Engineer: The site on our target, an IrrE N-terminal-like domain-containing protein from Gamaleyavirus, mixes greasy side chains with exposed backbone and a few charges. How does a nanobody cover the grease without stranding polar groups away from water?

The target sequence: MKLNTSPYPVQLEVVHDWSTFSKKYKKAKGIEPEDGSKGITSLLPNGSVLIYAKDNDPITLVHELNHFCIYTFGLIGLPINDESSEAYCYYMDSLLNQVLKYEP

The starting nanobody: QVQLVESGGGLVRPGGSLRLSCAASGSSVSDYFMGWYRQAPGKQRELVARIFSDGSTLYADSVKGRFTISRDNAKNAVYLQMNSLKPEDTAVYYCNAIDTELPLLQYWGQGTQVTVSS

The two are predicted to dock like this:
Amino acid sequence: MKLNTSPYPVQLEVVHDWSTFSKKYKKAKGIEPEDGSKGITSLLPNGSVLIYAKDNDPITLVHELNHFCIYTFGLIGLPINDESSEAYCYYMDSLLNQVLKYEP
Amino acid sequence: QVQLVESGGGLVRPGGSLRLSCAASGSSVSDYFMGWYRQAPGKQRELVARIFSDGSTLYADSVKGRFTISRDNAKNAVYLQMNSLKPEDTAVYYCNAIDTELPLLQYWGQGTQVTVSS
């Protein structure tokens, strides 16, 4: 599932099965990923991000999406502090709404 | 673990050009996402350009078409070619490296001043 990451220029894809994740990871990085984790956030050579969240587990999704948000702010030079906390929280809300389709 | 030193800053007239250099030591630039940031007095530091490990690039909208980031792995250096300079480009320019495995680990140079003025 490719997410809308606007306004930040970092591409994100979330996958829930190991077979799909390992194929995409190997295509981008040229090596096999280490198996055994329920969630993985991988930074690809073009600056895009590939997330594995086993079976779309909600707790795993939240964990990995936070890694993505922290990484994205770091990549674009937006510090995480009191001045940027609303931007961070709304961005996380935006991503969660996309993956948790039926969230009220 | 990587040390970064910027050079090439100076005073230039509007419409002029400058080339900034970032010399890296301690590690290979190919192991990082290399980039340039700038900070004008009283403003937040902003991303200007990024070069990713596969050579793809990202630019701030305000510099697209005027600035070009490049990398020379043999010289372990990153460059910012700045053309059609405007007074608004006046800032301290910083070289930056983001670790591709531990992206919270960022390394910064000391900065080089660019002043665009008549």

Analyst: All structures and binding changes here are computed, not measured. Numbering runs sequentially along each chain, without an antibody scheme. Each step alters the parent, meaning the best binder so far.

Engineer: The binder's Phe52, in CDR2, rests against target Asn46 and Gly47. Would Phe52Gln hurt its grip?

Analyst: No, predicted binding holds steady. Gln52 still touches Asn46 and hydrogen-bonds to its backbone, perhaps making up for the lost ring. The parent stays.

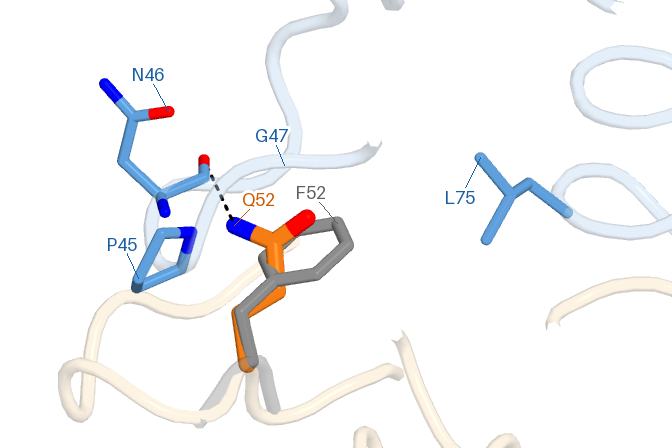
Phe52Gln near target Asn46 and Gly47, with the old side chain gray, the new one orange and target residues blue. These views use one predicted model apiece and draw its polar contacts as dashes; the text counts only contacts that most of the models share.

Engineer: The binder's Asp54 lies against target Pro45 and Asn46, bonding backbone to backbone with Pro45. Its CDR3 residue Glu101 forms a salt bridge with target Lys29. Is Asp54Ser with Glu101Phe favourable or unfavourable?

Analyst: Unfavourable, as modelled, so both are dropped. Ser54 keeps the backbone bond, but Phe101 finds no stable partner, and binder Pro103 leaves target Tyr71. I suspect the missing salt bridge, though the pair cannot establish that.

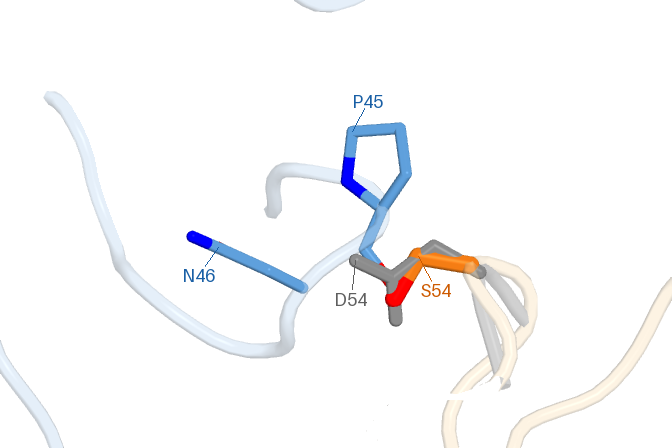
Asp54Ser beside target Pro45 and Asn46.

Engineer: Then take Asp54Ser alone, at that same loop. Tighter or looser?

Analyst: Neither, by prediction, and the parent stays. Ser54 preserves the contacts and adds a hydrogen bond to target Pro45's backbone. The charge seems dispensable, which points to Glu101Phe for the previous loss.

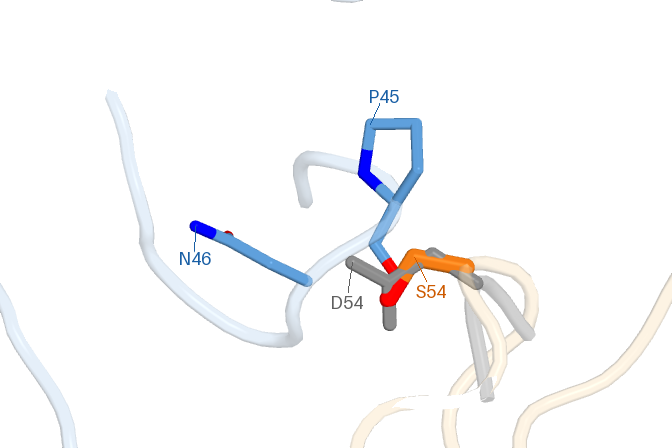
Asp54Ser on its own, with target Pro45 and Asn46.

Engineer: What happens to affinity with Asp54Gly and Pro103Asp? Besides Asp54's loop contacts, this involves CDR3, where Pro103 leans on target Tyr71.

Analyst: Predicted affinity falls sharply, and the pair is discarded. No reliable bound arrangement emerges. Glycine may make CDR2 too flexible, or aspartate may put charge against a greasy patch; I cannot separate them.

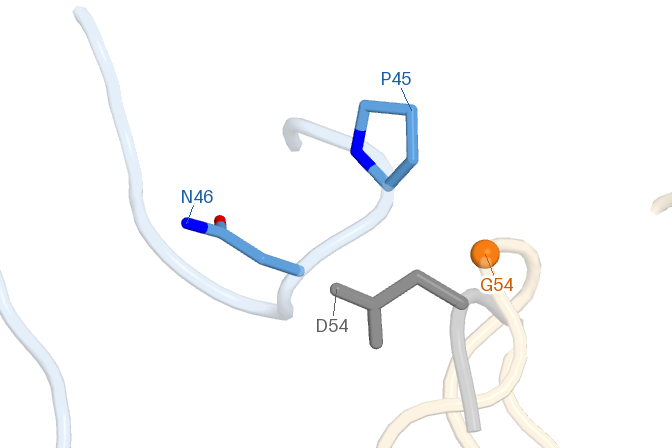
Asp54Gly beside target Pro45 and Asn46.

Engineer: Phe52Val with Asp54Tyr replaces two side chains facing the target's Pro45 to Gly47 stretch. I claim it binds about like the parent. True or false?

Analyst: False; it is predicted to bind far worse and is dropped. Its placement is too uncertain to read contacts. Valine might leave a gap, or tyrosine might crowd the loop.

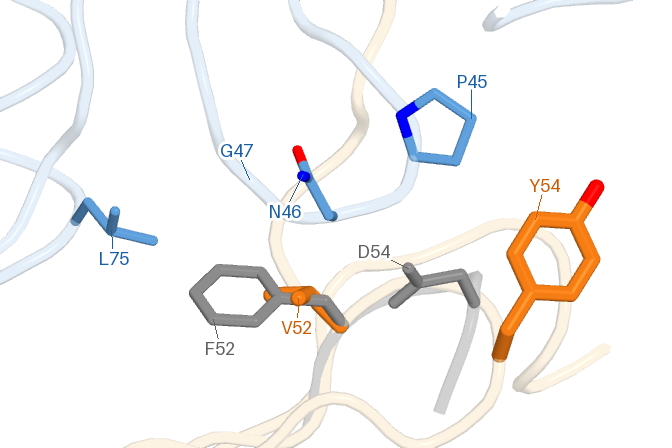
Phe52Val and Asp54Tyr laid onto the parent's pose, near target Pro45, Asn46 and Gly47.

Engineer: Thr100 in the binder's CDR3 only grazes target Leu43. Would you expect Thr100Pro to loosen the hold?

Analyst: No, the modelled hold tightens, making this the parent. Pro100 settles against Leu43, plausibly supplying a nonpolar surface while stiffening CDR3. Elsewhere, binder Ser56 gains a hydrogen bond to target Asn46's backbone, while binder Tyr37 loses one to target Leu75.

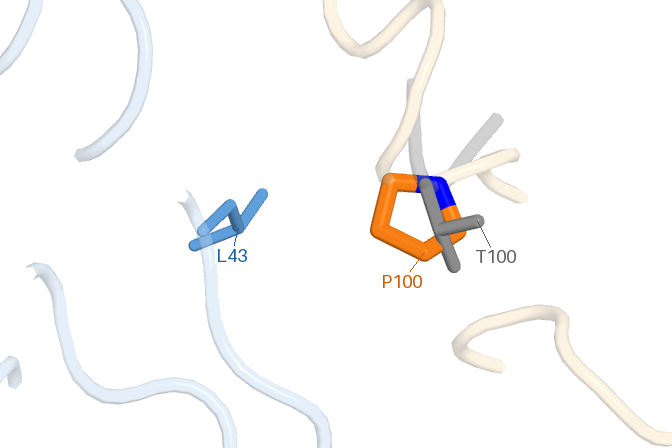
Thr100Pro next to target Leu43.

Engineer: The binder's Ile98, also in CDR3, now just brushes target Gly74 and Leu75. Would Ile98Leu hurt?

Analyst: No, binding should hold steady. Leu98 sits more fully against Leu75, but trading similar greasy side chains apparently gains little. Ile98 stays.

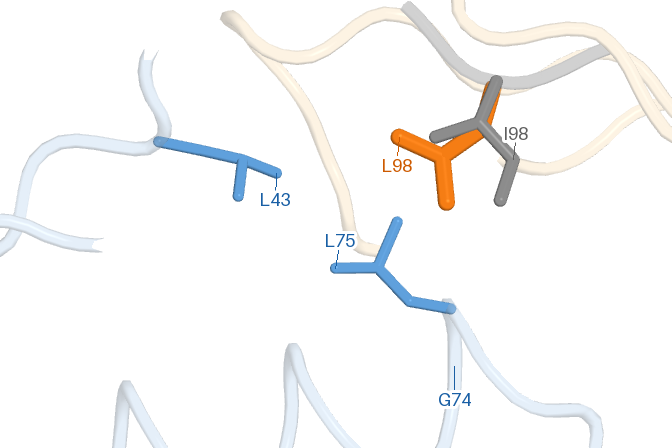
Ile98Leu near target Gly74 and Leu75.

Engineer: Is Asp54Tyr with Ile98Met favourable or unfavourable? Asp54 still holds target Pro45 and Asn46, and Ile98 skims Gly74 and Leu75.

Analyst: Strongly unfavourable in the prediction, with no trustworthy docking, so neither is kept. Both variants containing Tyr54 fare this way, suggesting its bulk is unwelcome, though it never appears alone.

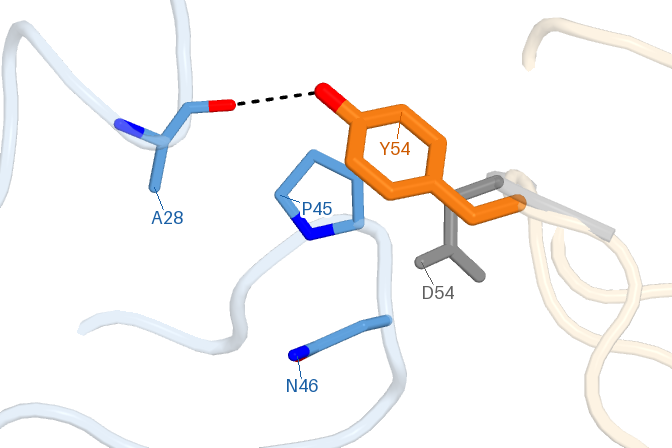
Asp54Tyr near target Ala28, Pro45 and Asn46.

Engineer: The binder's Phe33, in CDR1, spans target Leu43, Pro45, Gly47 and Leu75. Tighter or looser after Phe33Leu?

Analyst: Much looser, as computed. Leu33 reaches only Leu43, and binder Ser56 loses its bond to target Asn46. The broad ring probably bridges strand and helix in a way leucine cannot. Phe33 stays.

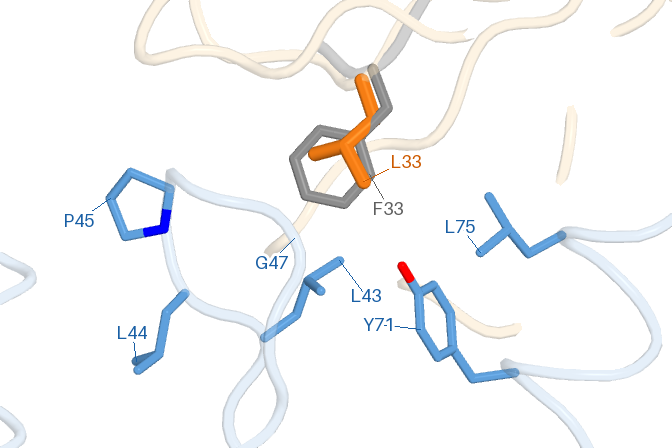
Phe33Leu among target Leu43, Pro45, Gly47 and Leu75.

Engineer: The binder's Ser56 bonds to target Asn46's backbone, and Pro103 now touches target Leu43 and Tyr71. What happens to affinity with Ser56Thr and Pro103Leu?

Analyst: Predicted affinity rises, and both enter the parent. Thr56 nestles against Asn46 in place of the bond, while Leu103 reaches target Thr41, Leu43 and His67. Binder Ile98 picks up target Tyr71, and Tyr37 regains its bond to target Leu75. Better burial of nonpolar surface may explain it, but neither change earns separate credit.

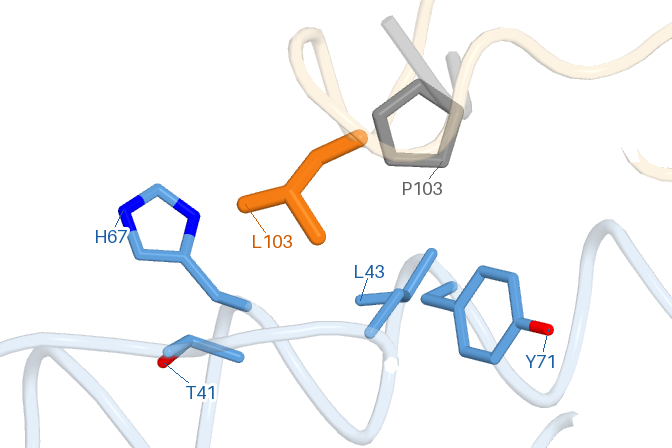
Pro103Leu among target Thr41, Leu43, His67 and Tyr71.

Engineer: The binder's Pro100 and Leu103 share target Leu43, with Leu103 also covering Thr41 and His67. Pro100Glu with Leu103Gln binds about like the parent: true or false?

Analyst: False; predicted binding is far worse, so the parent stands. Glu100 hardly meets Leu43, Gln103 has no lasting contact, and the salt bridge to target Lys29 disappears. Polar side chains seem poorly suited to this patch.

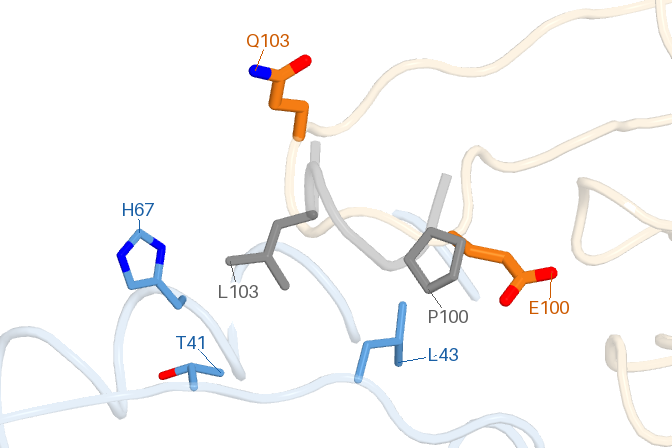
Pro100Glu and Leu103Gln near target Thr41, Leu43 and His67.

Engineer: Binder Phe52 still covers target Asn46 and Gly47. Would you expect Phe52Met to loosen the hold?

Analyst: Yes, the modelled hold loosens greatly, and Phe52 stays. Met52 touches the same residues, so its own contacts don't explain this, although some elsewhere shift. Perhaps it offers neither the flat ring nor the hydrogen bond glutamine made in an earlier parent.

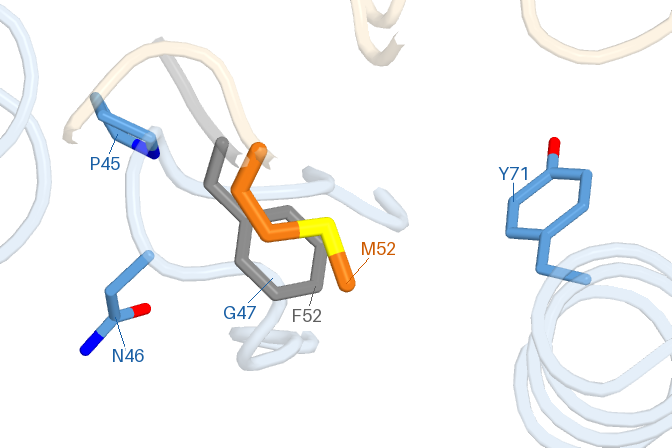
Phe52Met near target Asn46 and Gly47.

Engineer: Binder Ile98 now rests on target Tyr71. Would Ile98Gly hurt the grip?

Analyst: Yes, it is predicted to weaken binding severely and is dropped. Gly98 makes no persistent contact, and binder Leu103 loses target His67. Since leucine was tolerated, nonpolar bulk here probably fills space and supports CDR3.

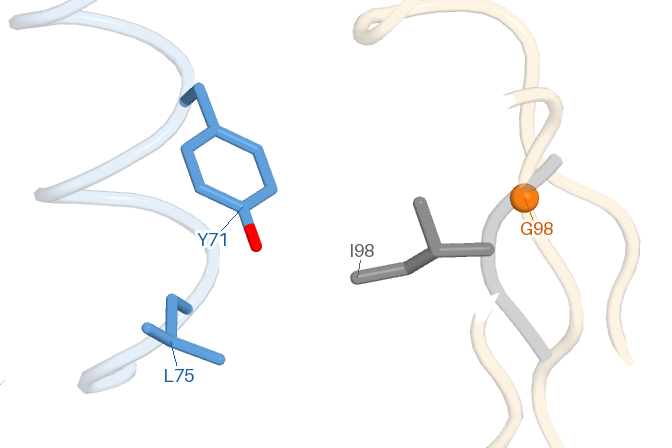
Ile98Gly near target Tyr71 and Leu75.

Engineer: The binder's Ser53, in CDR2, hydrogen-bonds to target Pro45's backbone, partly through its own backbone. Is Ser53Thr favourable or unfavourable?

Analyst: Favourable, by prediction, and it becomes the parent. Thr53 makes the same bonds, so contacts don't account for the gain. Its branched side chain might steady the loop.

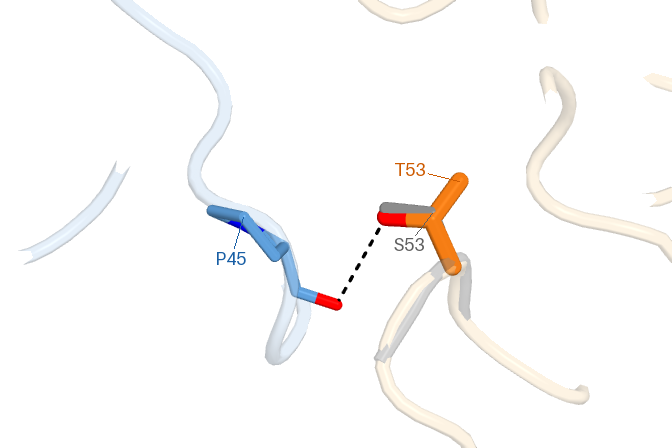
Ser53Thr beside target Pro45.

Engineer: Binder Arg50 lies along target Leu75, and Glu101 pairs with target Lys29. Tighter or looser after Arg50Lys with Glu101Pro?

Analyst: Far looser, as modelled; neither is kept. Lys50 still meets Leu75, but Pro101 loses the salt bridge, and binder Ile98 and Leu103 each give up a contact. Proline may also distort CDR3, though lysine could share the blame.

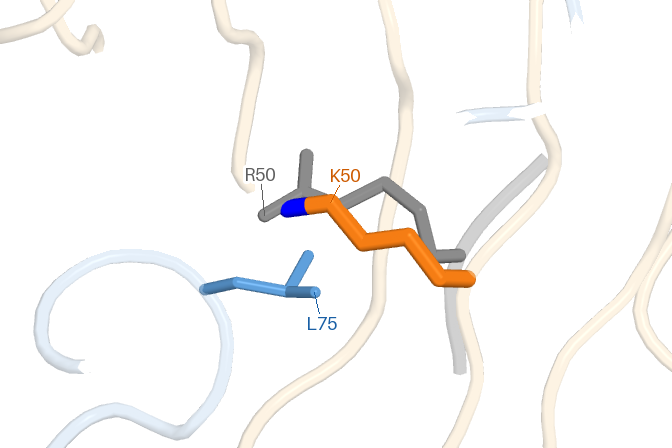
Arg50Lys beside target Leu75.

Engineer: Binder Phe52 and Thr56 both touch target Asn46, and Phe52 also covers Gly47. What happens to affinity with Phe52Asn and Thr56Ser?

Analyst: Computed affinity falls steeply, and the parent stays. Asn52 bonds to Asn46's backbone but leaves Gly47, while Ser56 scarcely reaches Asn46. Glutamine made that trade harmlessly, so asparagine's shorter reach, the lost threonine methyl, or both may matter.

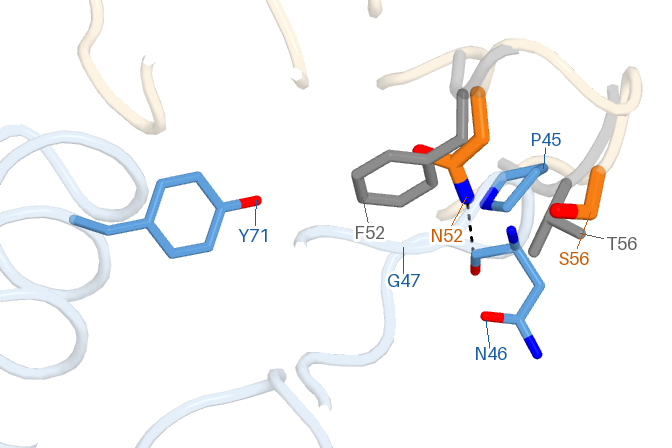
Phe52Asn and Thr56Ser near target Asn46 and Gly47.

Engineer: Glu101Tyr replaces the binder's partner for target Lys29. It binds about like the parent: true or false?

Analyst: False; it is predicted to bind worse and is dropped. Tyr101 only grazes Lys29. As with phenylalanine, a ring seems a poor substitute for the charge pair.

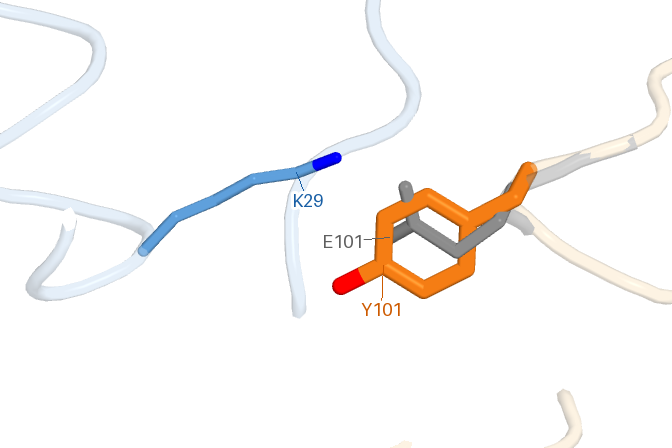
Glu101Tyr beside target Lys29.

Engineer: Which design comes out best overall?

Analyst: The one carrying Ser53Thr, Ser56Thr, Thr100Pro and Pro103Leu. It has a confidently modelled interface and is predicted to bind far better than the start.

Its sequence: QVQLVESGGGLVRPGGSLRLSCAASGSSVSDYFMGWYRQAPGKQRELVARIFTDGTTLYADSVKGRFTISRDNAKNAVYLQMNSLKPEDTAVYYCNAIDPELLLLQYWGQGTQVTVSS

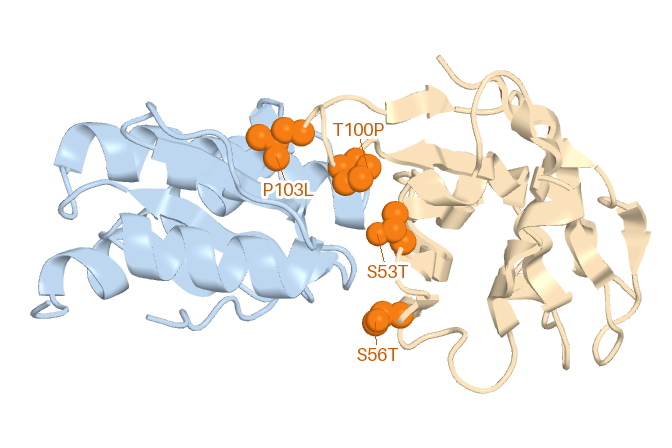
The final complex, target pale blue and binder pale orange, with side chains that differ from the start as orange spheres.

Engineer: So what does this target want from a binder?

Analyst: The predictions favor nonpolar cover over target Leu43, Tyr71 and Leu75 and their neighbours: a broad ring at binder position 33, isoleucine or leucine at 98, proline at 100 and, less certainly, leucine at 103. Binder Tyr37 adds hydrogen bonds to the backbone of target Gly74 and Leu75.

Along target Pro45 to Gly47, they favor preserved backbone bonds, with threonine at binder position 53, probably also at 56, and a small polar residue at 54. Position 52 suits phenylalanine, although glutamine matched it in the starting design. Target Lys29 appears to want Glu101 opposite it.

They argue against Leu33, Met52, Gly98 and rings at 101 in the binder. On the weaker evidence of paired changes, they also discourage glycine or tyrosine at 54 and polar side chains at 100 and 103.